Researcher: The target is the lipoprotein LppP from Mycobacteriales: MAAALATLPPDKKTGRPWNPTPEFSDYDPCADLSAVVVTVVDATRSSPDEALMFHRGQFVGTATPEAYPFTQLEAPASTDDLVVLTYRSRQSCDACEDGVLTVVGFQWQGDHVQMLDPPPEPWDSPP

The starting binder is a nanobody: QLQLVETGGGLVKPGGSLRLSCVVSGFPVNVYFMAWVRQAPGKELEWVSTILVFRGLTYYEDSVRGRFTISTDNAKNTLYLQMSSLKPEDTAVYYCARANQIDIDGHLIGTPWGQGTQVTVSS

This is the structural model for those sequences.
């Protein structure tokens, strides 16, 4: 996990380094695909999250090219080769549990991670 | 690849019950938002109910709340709608639907759906 974070630049939008303490984790070195969700140091509710993807314990990249706030790992929907993340967007406030909920599946395809669904719009874009 | 097949419709008298089924292939029902929508003759599509299995969440349109129950059987990859206390206004073609985005009211965003199954509530 620490080695994976060492390969990442600070978050582009905040300039902050990634916090090595996971927000969510289903890391499994025996699984074809598992993930750890991290946020930036000194994070707030609206701070970006990034999902680090692992194939059999080897870091294979981030889930999305850019980080999103309000990312959750959905362990009950995830399997040996499937990671399911949810993203909340367009909330009326940062602490609010409203807006749009987006499900994105990521599947190990033998030699890479395939994003199965469109991610939300970038979080700094107007609706 | 993606297929949604609705069954279980029919003719029923007011106050009766039906259970609709939607057999899904190409993706697991417990990963996405699954929903029932309906279209009465000459009307626009109307959202009925949504389920998000992995969050344990269900949503119902006000007119069906307390009468309809949405559920899944993950082993059979099947979505159900148990309809009770049926009224003539429930007459419609019912479709199951899948989406990866849902708004706060439980409405799906950008959906494919099946061929539909006819429900007719008549004396």
């Amino acid at each position: 996990m620490a080695a994976a974070l060492a390969t990442l630049p600070p978050d582009k939008k905040t300039g902050r380094p990634w916090n090595p303490t996971p927000e969510f984790s289903d890391y499994d070195p025996c699984a074809d695909l598992s993930a750890v969700v991290v946020t930036v140091v000194d994070a707030t509710r609206s701070s970006p999250d990034e999902a680090l993807m692992f194939h059999r314990g080897q870091f294979v990249g981030t889930a999305t090219p850019e980080a999103y706030p309000f990312t959750q790992l959905e362990a009950p929907a995830s399997t040996d080769d499937l990671v399911v993340l949810t993203y909340r967007s367009r909330q009326s406030c940062d602490a609010c549990e409203d807006g749009v909920l987006t499900v994105v599946g990521f599947q190990w395809q033998g030699d890479h991670v395939q994003m199965l669904d469109p991610p939300p719009e970038p979080w700094d874009s107007p609706p | 690849q993606l297929q949604l097949v609705e069954t279980g419709g029919g003719l029923v008298k007011p106050g009766g019950s039906l259970r609709l089924s939607c057999v899904v292939s190409g993706f697991p029902v417990n990963v996405y938002f699954m929903a029932w929508v309906r279209q009465a003759p000459g009307k626009e599509l109307e959202w009925v109910s949504t389920i998000l299995v992995f969050r344990g969440l269900t949503y119902y349109e006000d007119s069906v709340r307390g009468r309809f129950t949405i559920s899944t059987d993950n082993a059979k990859n099947t979505l159900y709608l148990q309809m009770s206390s049926l009224k003539p206004e429930d007459t419609a073609v019912y479709y199951c639907a899948r989406a990866n985005q849902i708004d706060i009211d439980g409405h799906l965003i950008g959906t494919p759906w099946g061929q539909g199954t006819q429900v007719t509530v008549s004396s």

How does it sit?

Modeller: Every structure and outcome here is a prediction, not an experimental result. Numbering runs sequentially along each chain, without an antibody scheme.

In CDR3, Asn100, Ile102 and Ile104 form backbone hydrogen bonds with target Val103, Leu101 and Gly99, respectively. In CDR1, Phe33 covers target Leu101 and Val103, while Phe54 in CDR2 rests against target Glu74, Ala77 and Thr86. Salt bridges join binder Arg55 to target Glu74 and binder Arg98 to target Asp117.

Researcher: With that binder as the parent sequence, what happens to affinity on changing phenylalanine 33 to leucine?

Modeller: Predicted affinity holds steady. Leucine keeps target Val103 but loses Leu101. Meanwhile, binder Arg98 gains a hydrogen bond to the backbone of target Leu116, and binder Asn100 settles against target Pro118, which may compensate. The edit is not kept.

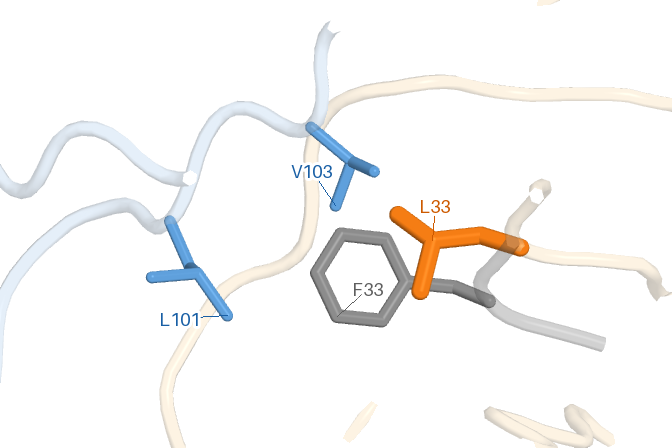
Phenylalanine 33 to leucine, with the old side chain gray, the new one orange, and target Leu101 and Val103 blue. Only one of the repeated predictions is pictured each time, with dashes for its possible hydrogen bonds; the text goes by what most predictions agree on, which may be fewer bonds.

Researcher: Which way does binding move with leucine 52 to phenylalanine?

Modeller: Neither way, in the prediction. This CDR2 leucine only grazes target Leu101, whereas the ring lies against Thr86, Leu101 and Val103. The added contact brings no evident benefit, so leucine stays.

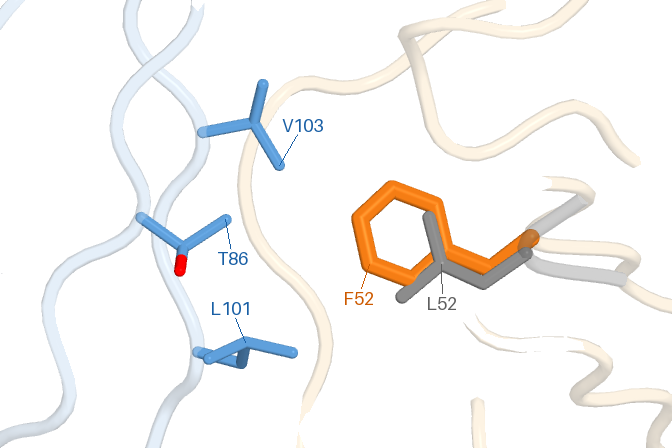
Leucine 52 to phenylalanine, with target Thr86, Leu101 and Val103.

Researcher: How does the phenylalanine 33 to methionine candidate compare with the parent sequence?

Modeller: It is predicted to bind comparably. Like leucine, methionine holds target Val103 and gives up Leu101, suggesting that a fairly long hydrophobic side chain can stand in for the ring. The parent sequence stands.

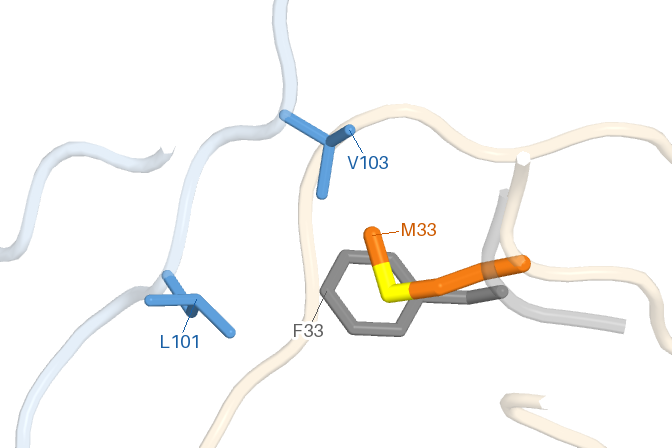
Phenylalanine 33 to methionine, with target Leu101 and Val103.

Researcher: Does phenylalanine 54 to histidine undermine what the parent sequence does well?

Modeller: No, modelled binding keeps pace. The smaller, more polar ring still meets target Glu74 and Ala77, and the lost contact with Thr86 appears dispensable. The edit is set aside.

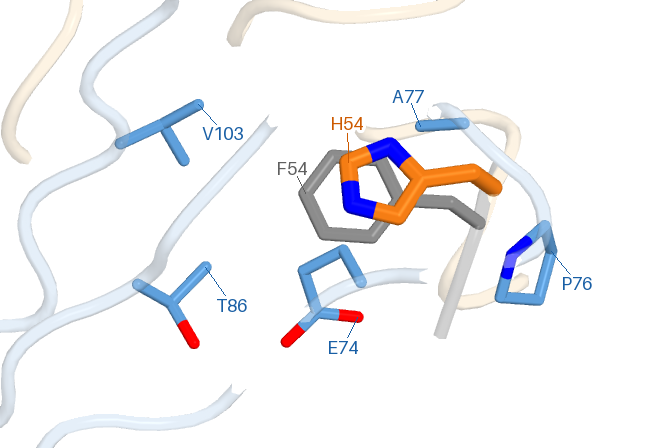
Phenylalanine 54 to histidine, with target Glu74, Ala77 and Thr86.

Researcher: Would glutamine 101 to leucine make the binder better?

Modeller: Probably not; predicted binding looks worse. This CDR3 glutamine lies against target Val100 and Thr102 and hydrogen-bonds to the threonine. Leucine's side chain cannot make that bond, which may explain the decline, but the candidate cannot be placed reliably, so its contacts are unknown. Glutamine stays.

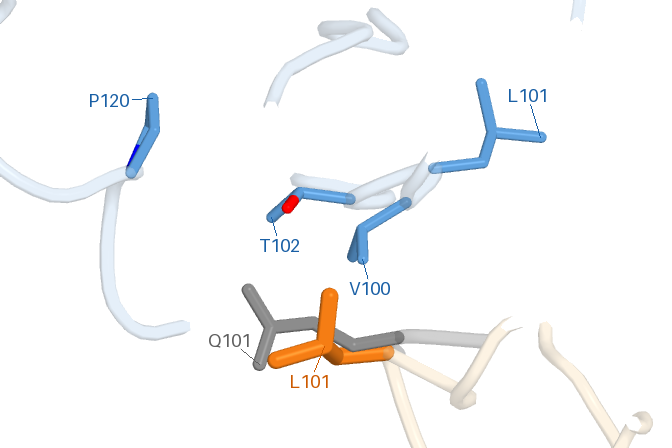
Glutamine 101 to leucine, with target Val100, Leu101 and Thr102.

Researcher: Is binding worse or better with phenylalanine 54 to methionine?

Modeller: Neither; it is computed to be about the same. Methionine keeps target Glu74 and trades Ala77 and Thr86 for Val84 and Val103. This patch seems to accept several ways of packing. The parent sequence is unchanged.

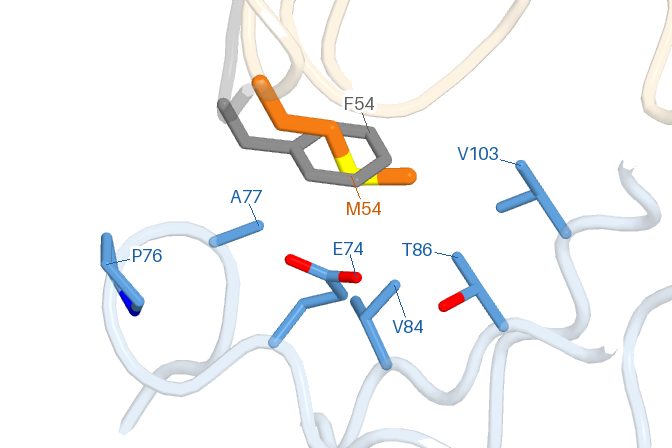
Phenylalanine 54 to methionine, with target Glu74, Ala77, Val84, Thr86 and Val103.

Researcher: Describe the change in affinity from leucine 57 to lysine.

Modeller: Predicted affinity rises, and the edit is carried forward. Neither residue at this CDR2 position touches the target consistently, so contacts do not explain the gain. A polar side chain may simply suit a spot outside the interface.

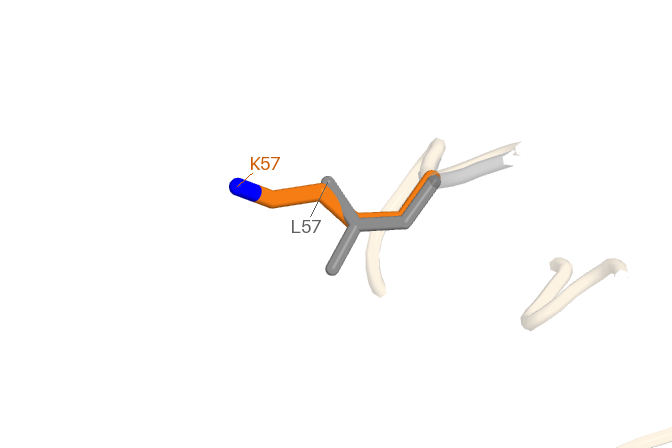
Leucine 57 to lysine, with no target residue near enough to draw.

Researcher: For isoleucine 104 to serine, what is the direction of any change?

Modeller: Upward: modelled binding improves, and serine joins Lys57 in the parent sequence. Both isoleucine and serine touch target Asp98 and bond through the backbone to Gly99. The unchanged contacts leave the cause open, though a small polar residue plausibly sits more comfortably beside this acidic loop.

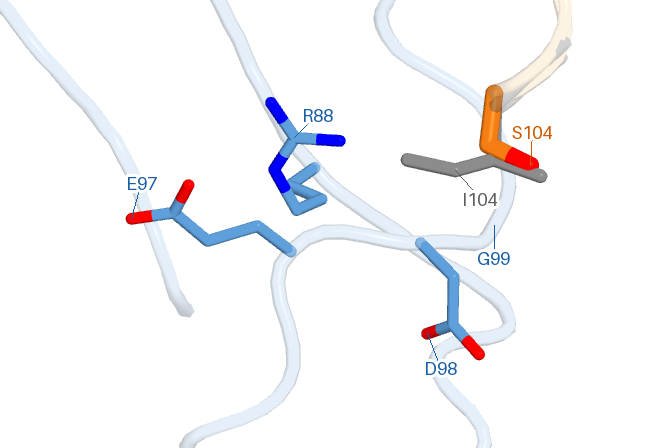
Isoleucine 104 to serine, with target Arg88, Glu97, Asp98 and Gly99.

Researcher: Following leucine 52 to isoleucine, how does the candidate compare?

Modeller: It is predicted to bind better and becomes the parent sequence. Leucine's glancing touch on target Leu101 disappears, and isoleucine makes no lasting contact, so the interface offers no explanation. Branching nearer the backbone might help support the shape of CDR2.

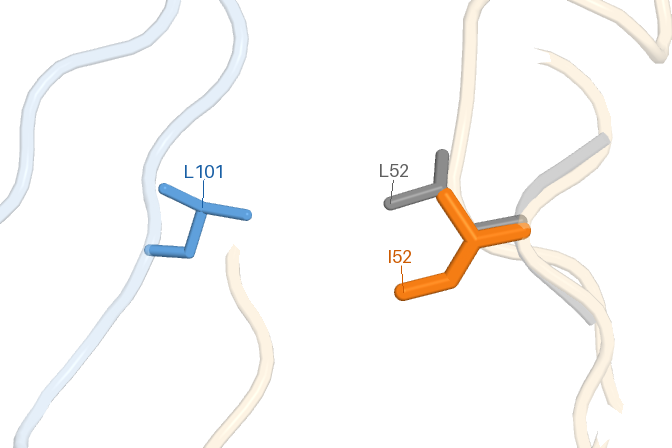
Leucine 52 to isoleucine, with target Leu101.

Researcher: Does isoleucine 102 to methionine undermine the parent sequence?

Modeller: No, it is expected to keep pace. In the parent sequence, isoleucine both leans on target Leu101 and bonds to its backbone. Methionine retains only the backbone bond, which may be the part that matters. Isoleucine stays.

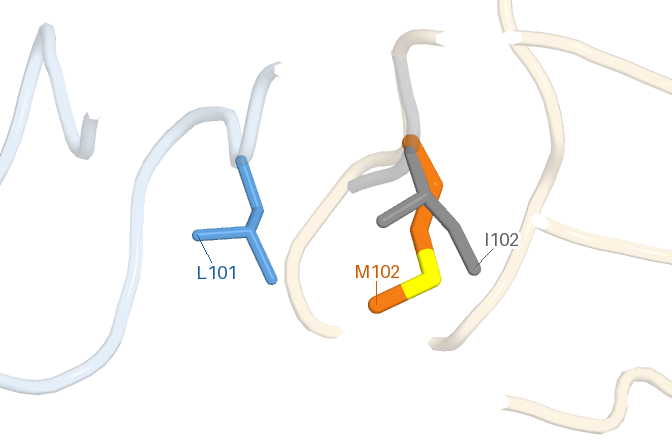
Isoleucine 102 to methionine, with target Leu101.

Researcher: Would lysine 57 to glutamate improve the binder?

Modeller: Probably not; predicted binding looks unchanged, and lysine stays. Neither residue engages the target steadily. Since reversing the charge makes little difference, the earlier gain here more likely reflects polarity, or the removal of leucine, than positive charge.

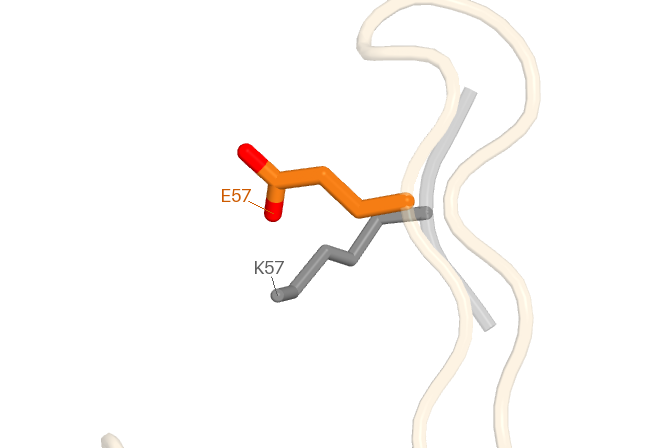
Lysine 57 to glutamate, with no target residue near enough to draw.

Researcher: Is binding worse or better with glycine 56 to aspartate?

Modeller: Neither, by the prediction. This CDR2 position has no persistent contact with the target before or after, and the loop apparently has room for a charged side chain. The edit is not carried forward.

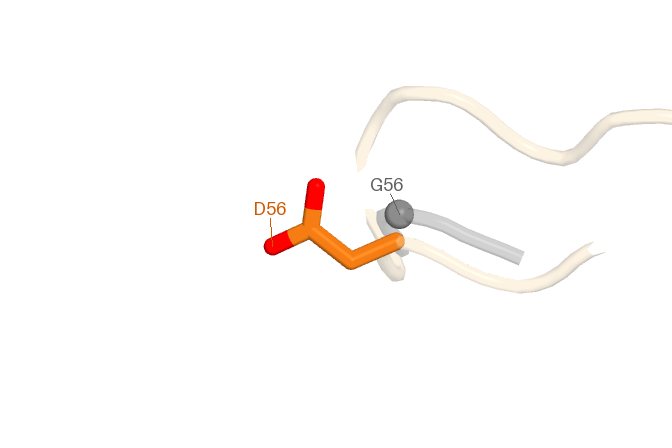
Glycine 56 to aspartate, with no target residue near enough to draw.

Researcher: What does phenylalanine 33 to valine do to affinity?

Modeller: Predicted affinity falls sharply. Valine loses target Leu101 and only brushes Val103. Binder Tyr32 and Asn100 also lose their packing against target Val103, although binder Val31 picks up target Leu82. Unlike leucine or methionine, valine seems too short to hold this hydrophobic cluster together. Phenylalanine stays.

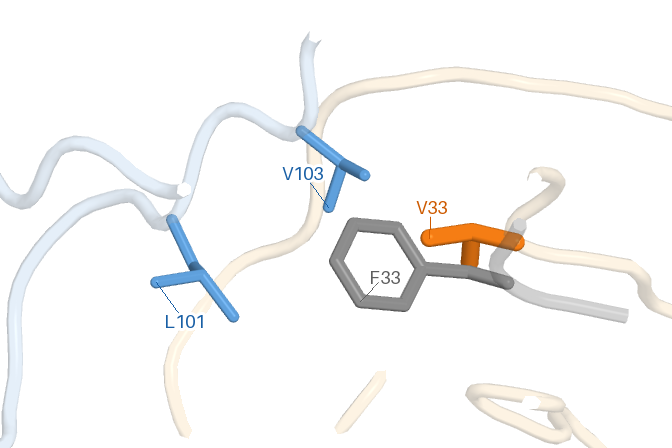
Phenylalanine 33 to valine, with target Leu101 and Val103.

Researcher: Which way does binding shift with arginine 98 to tyrosine?

Modeller: There is no clear shift in computed binding. The salt bridge from CDR3 to target Asp117 goes, and tyrosine finds no stable contact in its place. The bridge seems dispensable, perhaps because pairing the charges barely repays the cost of taking them out of water. The parent sequence stands.

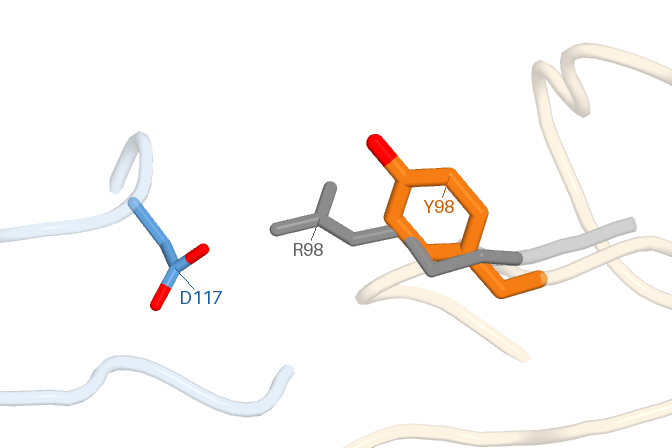
Arginine 98 to tyrosine, with target Asp117.

Researcher: After phenylalanine 33 to glycine, how does the candidate compare with the parent sequence?

Modeller: It is predicted to bind far worse and is dropped. With no side chain, the position loses target Leu101 and Val103, and binder Asn100 again stops packing against that valine. This supports the idea that position 33 needs enough bulk to reach the target strand.

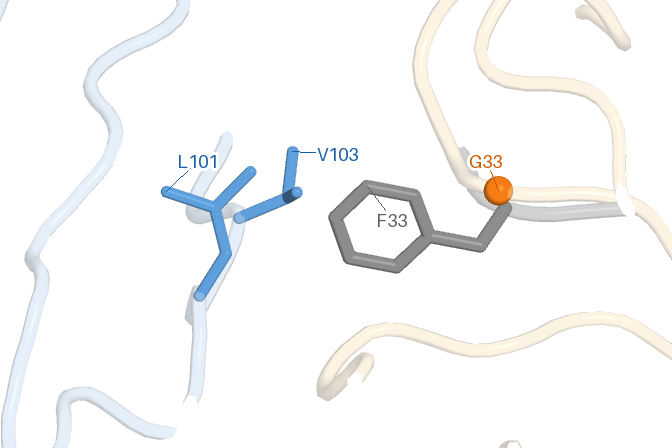
Phenylalanine 33 to glycine, with target Leu101 and Val103.

Researcher: Which candidate is best overall?

Modeller: The one combining leucine 57 to lysine, isoleucine 104 to serine and leucine 52 to isoleucine. Its predicted binding is far better than the starting design's, and its interface is modelled with confidence.

Its sequence is: QLQLVETGGGLVKPGGSLRLSCVVSGFPVNVYFMAWVRQAPGKELEWVSTIIVFRGKTYYEDSVRGRFTISTDNAKNTLYLQMSSLKPEDTAVYYCARANQIDSDGHLIGTPWGQGTQVTVSS

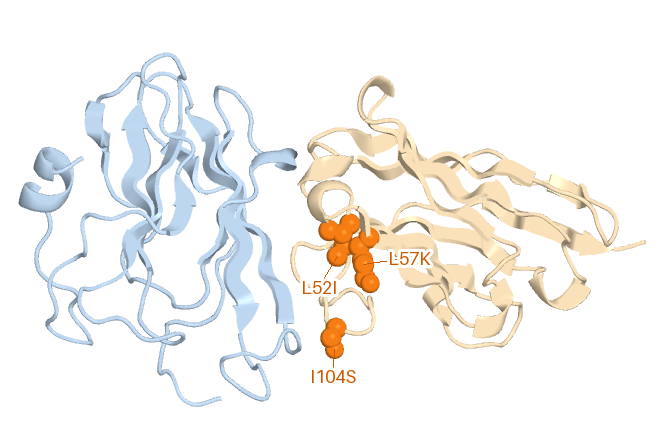
The final complex, with the target pale blue, the binder pale orange, and binder Ile52, Lys57 and Ser104 side chains as orange spheres.

Researcher: What does this target want from a binder?

Modeller: The predictions favor backbone pairing between binder positions 100, 102 and 104 and the target stretch from Gly99 to Val103. Within that CDR3 segment, they prefer glutamine to leucine at 101, facing target Thr102, and serine to isoleucine at 104, beside target Asp98.

They also favor a sizeable hydrophobic side chain at binder position 33 that reaches target Val103. Phenylalanine, leucine and methionine all serve, while valine and glycine are the clearest things to avoid.

In CDR2, position 54 can pack as phenylalanine, histidine or methionine. Isoleucine is preferred at 52, where a ring's extra contacts add nothing evident, and either lysine or glutamate suits 57 in place of leucine. The salt bridge to target Asp117 looks optional, while the one from binder Arg55 to target Glu74 persists but is untested. Overall, the predictions favor preserving the backbone pairing and the hydrophobic cover over target Val103, with polar residues at the margins.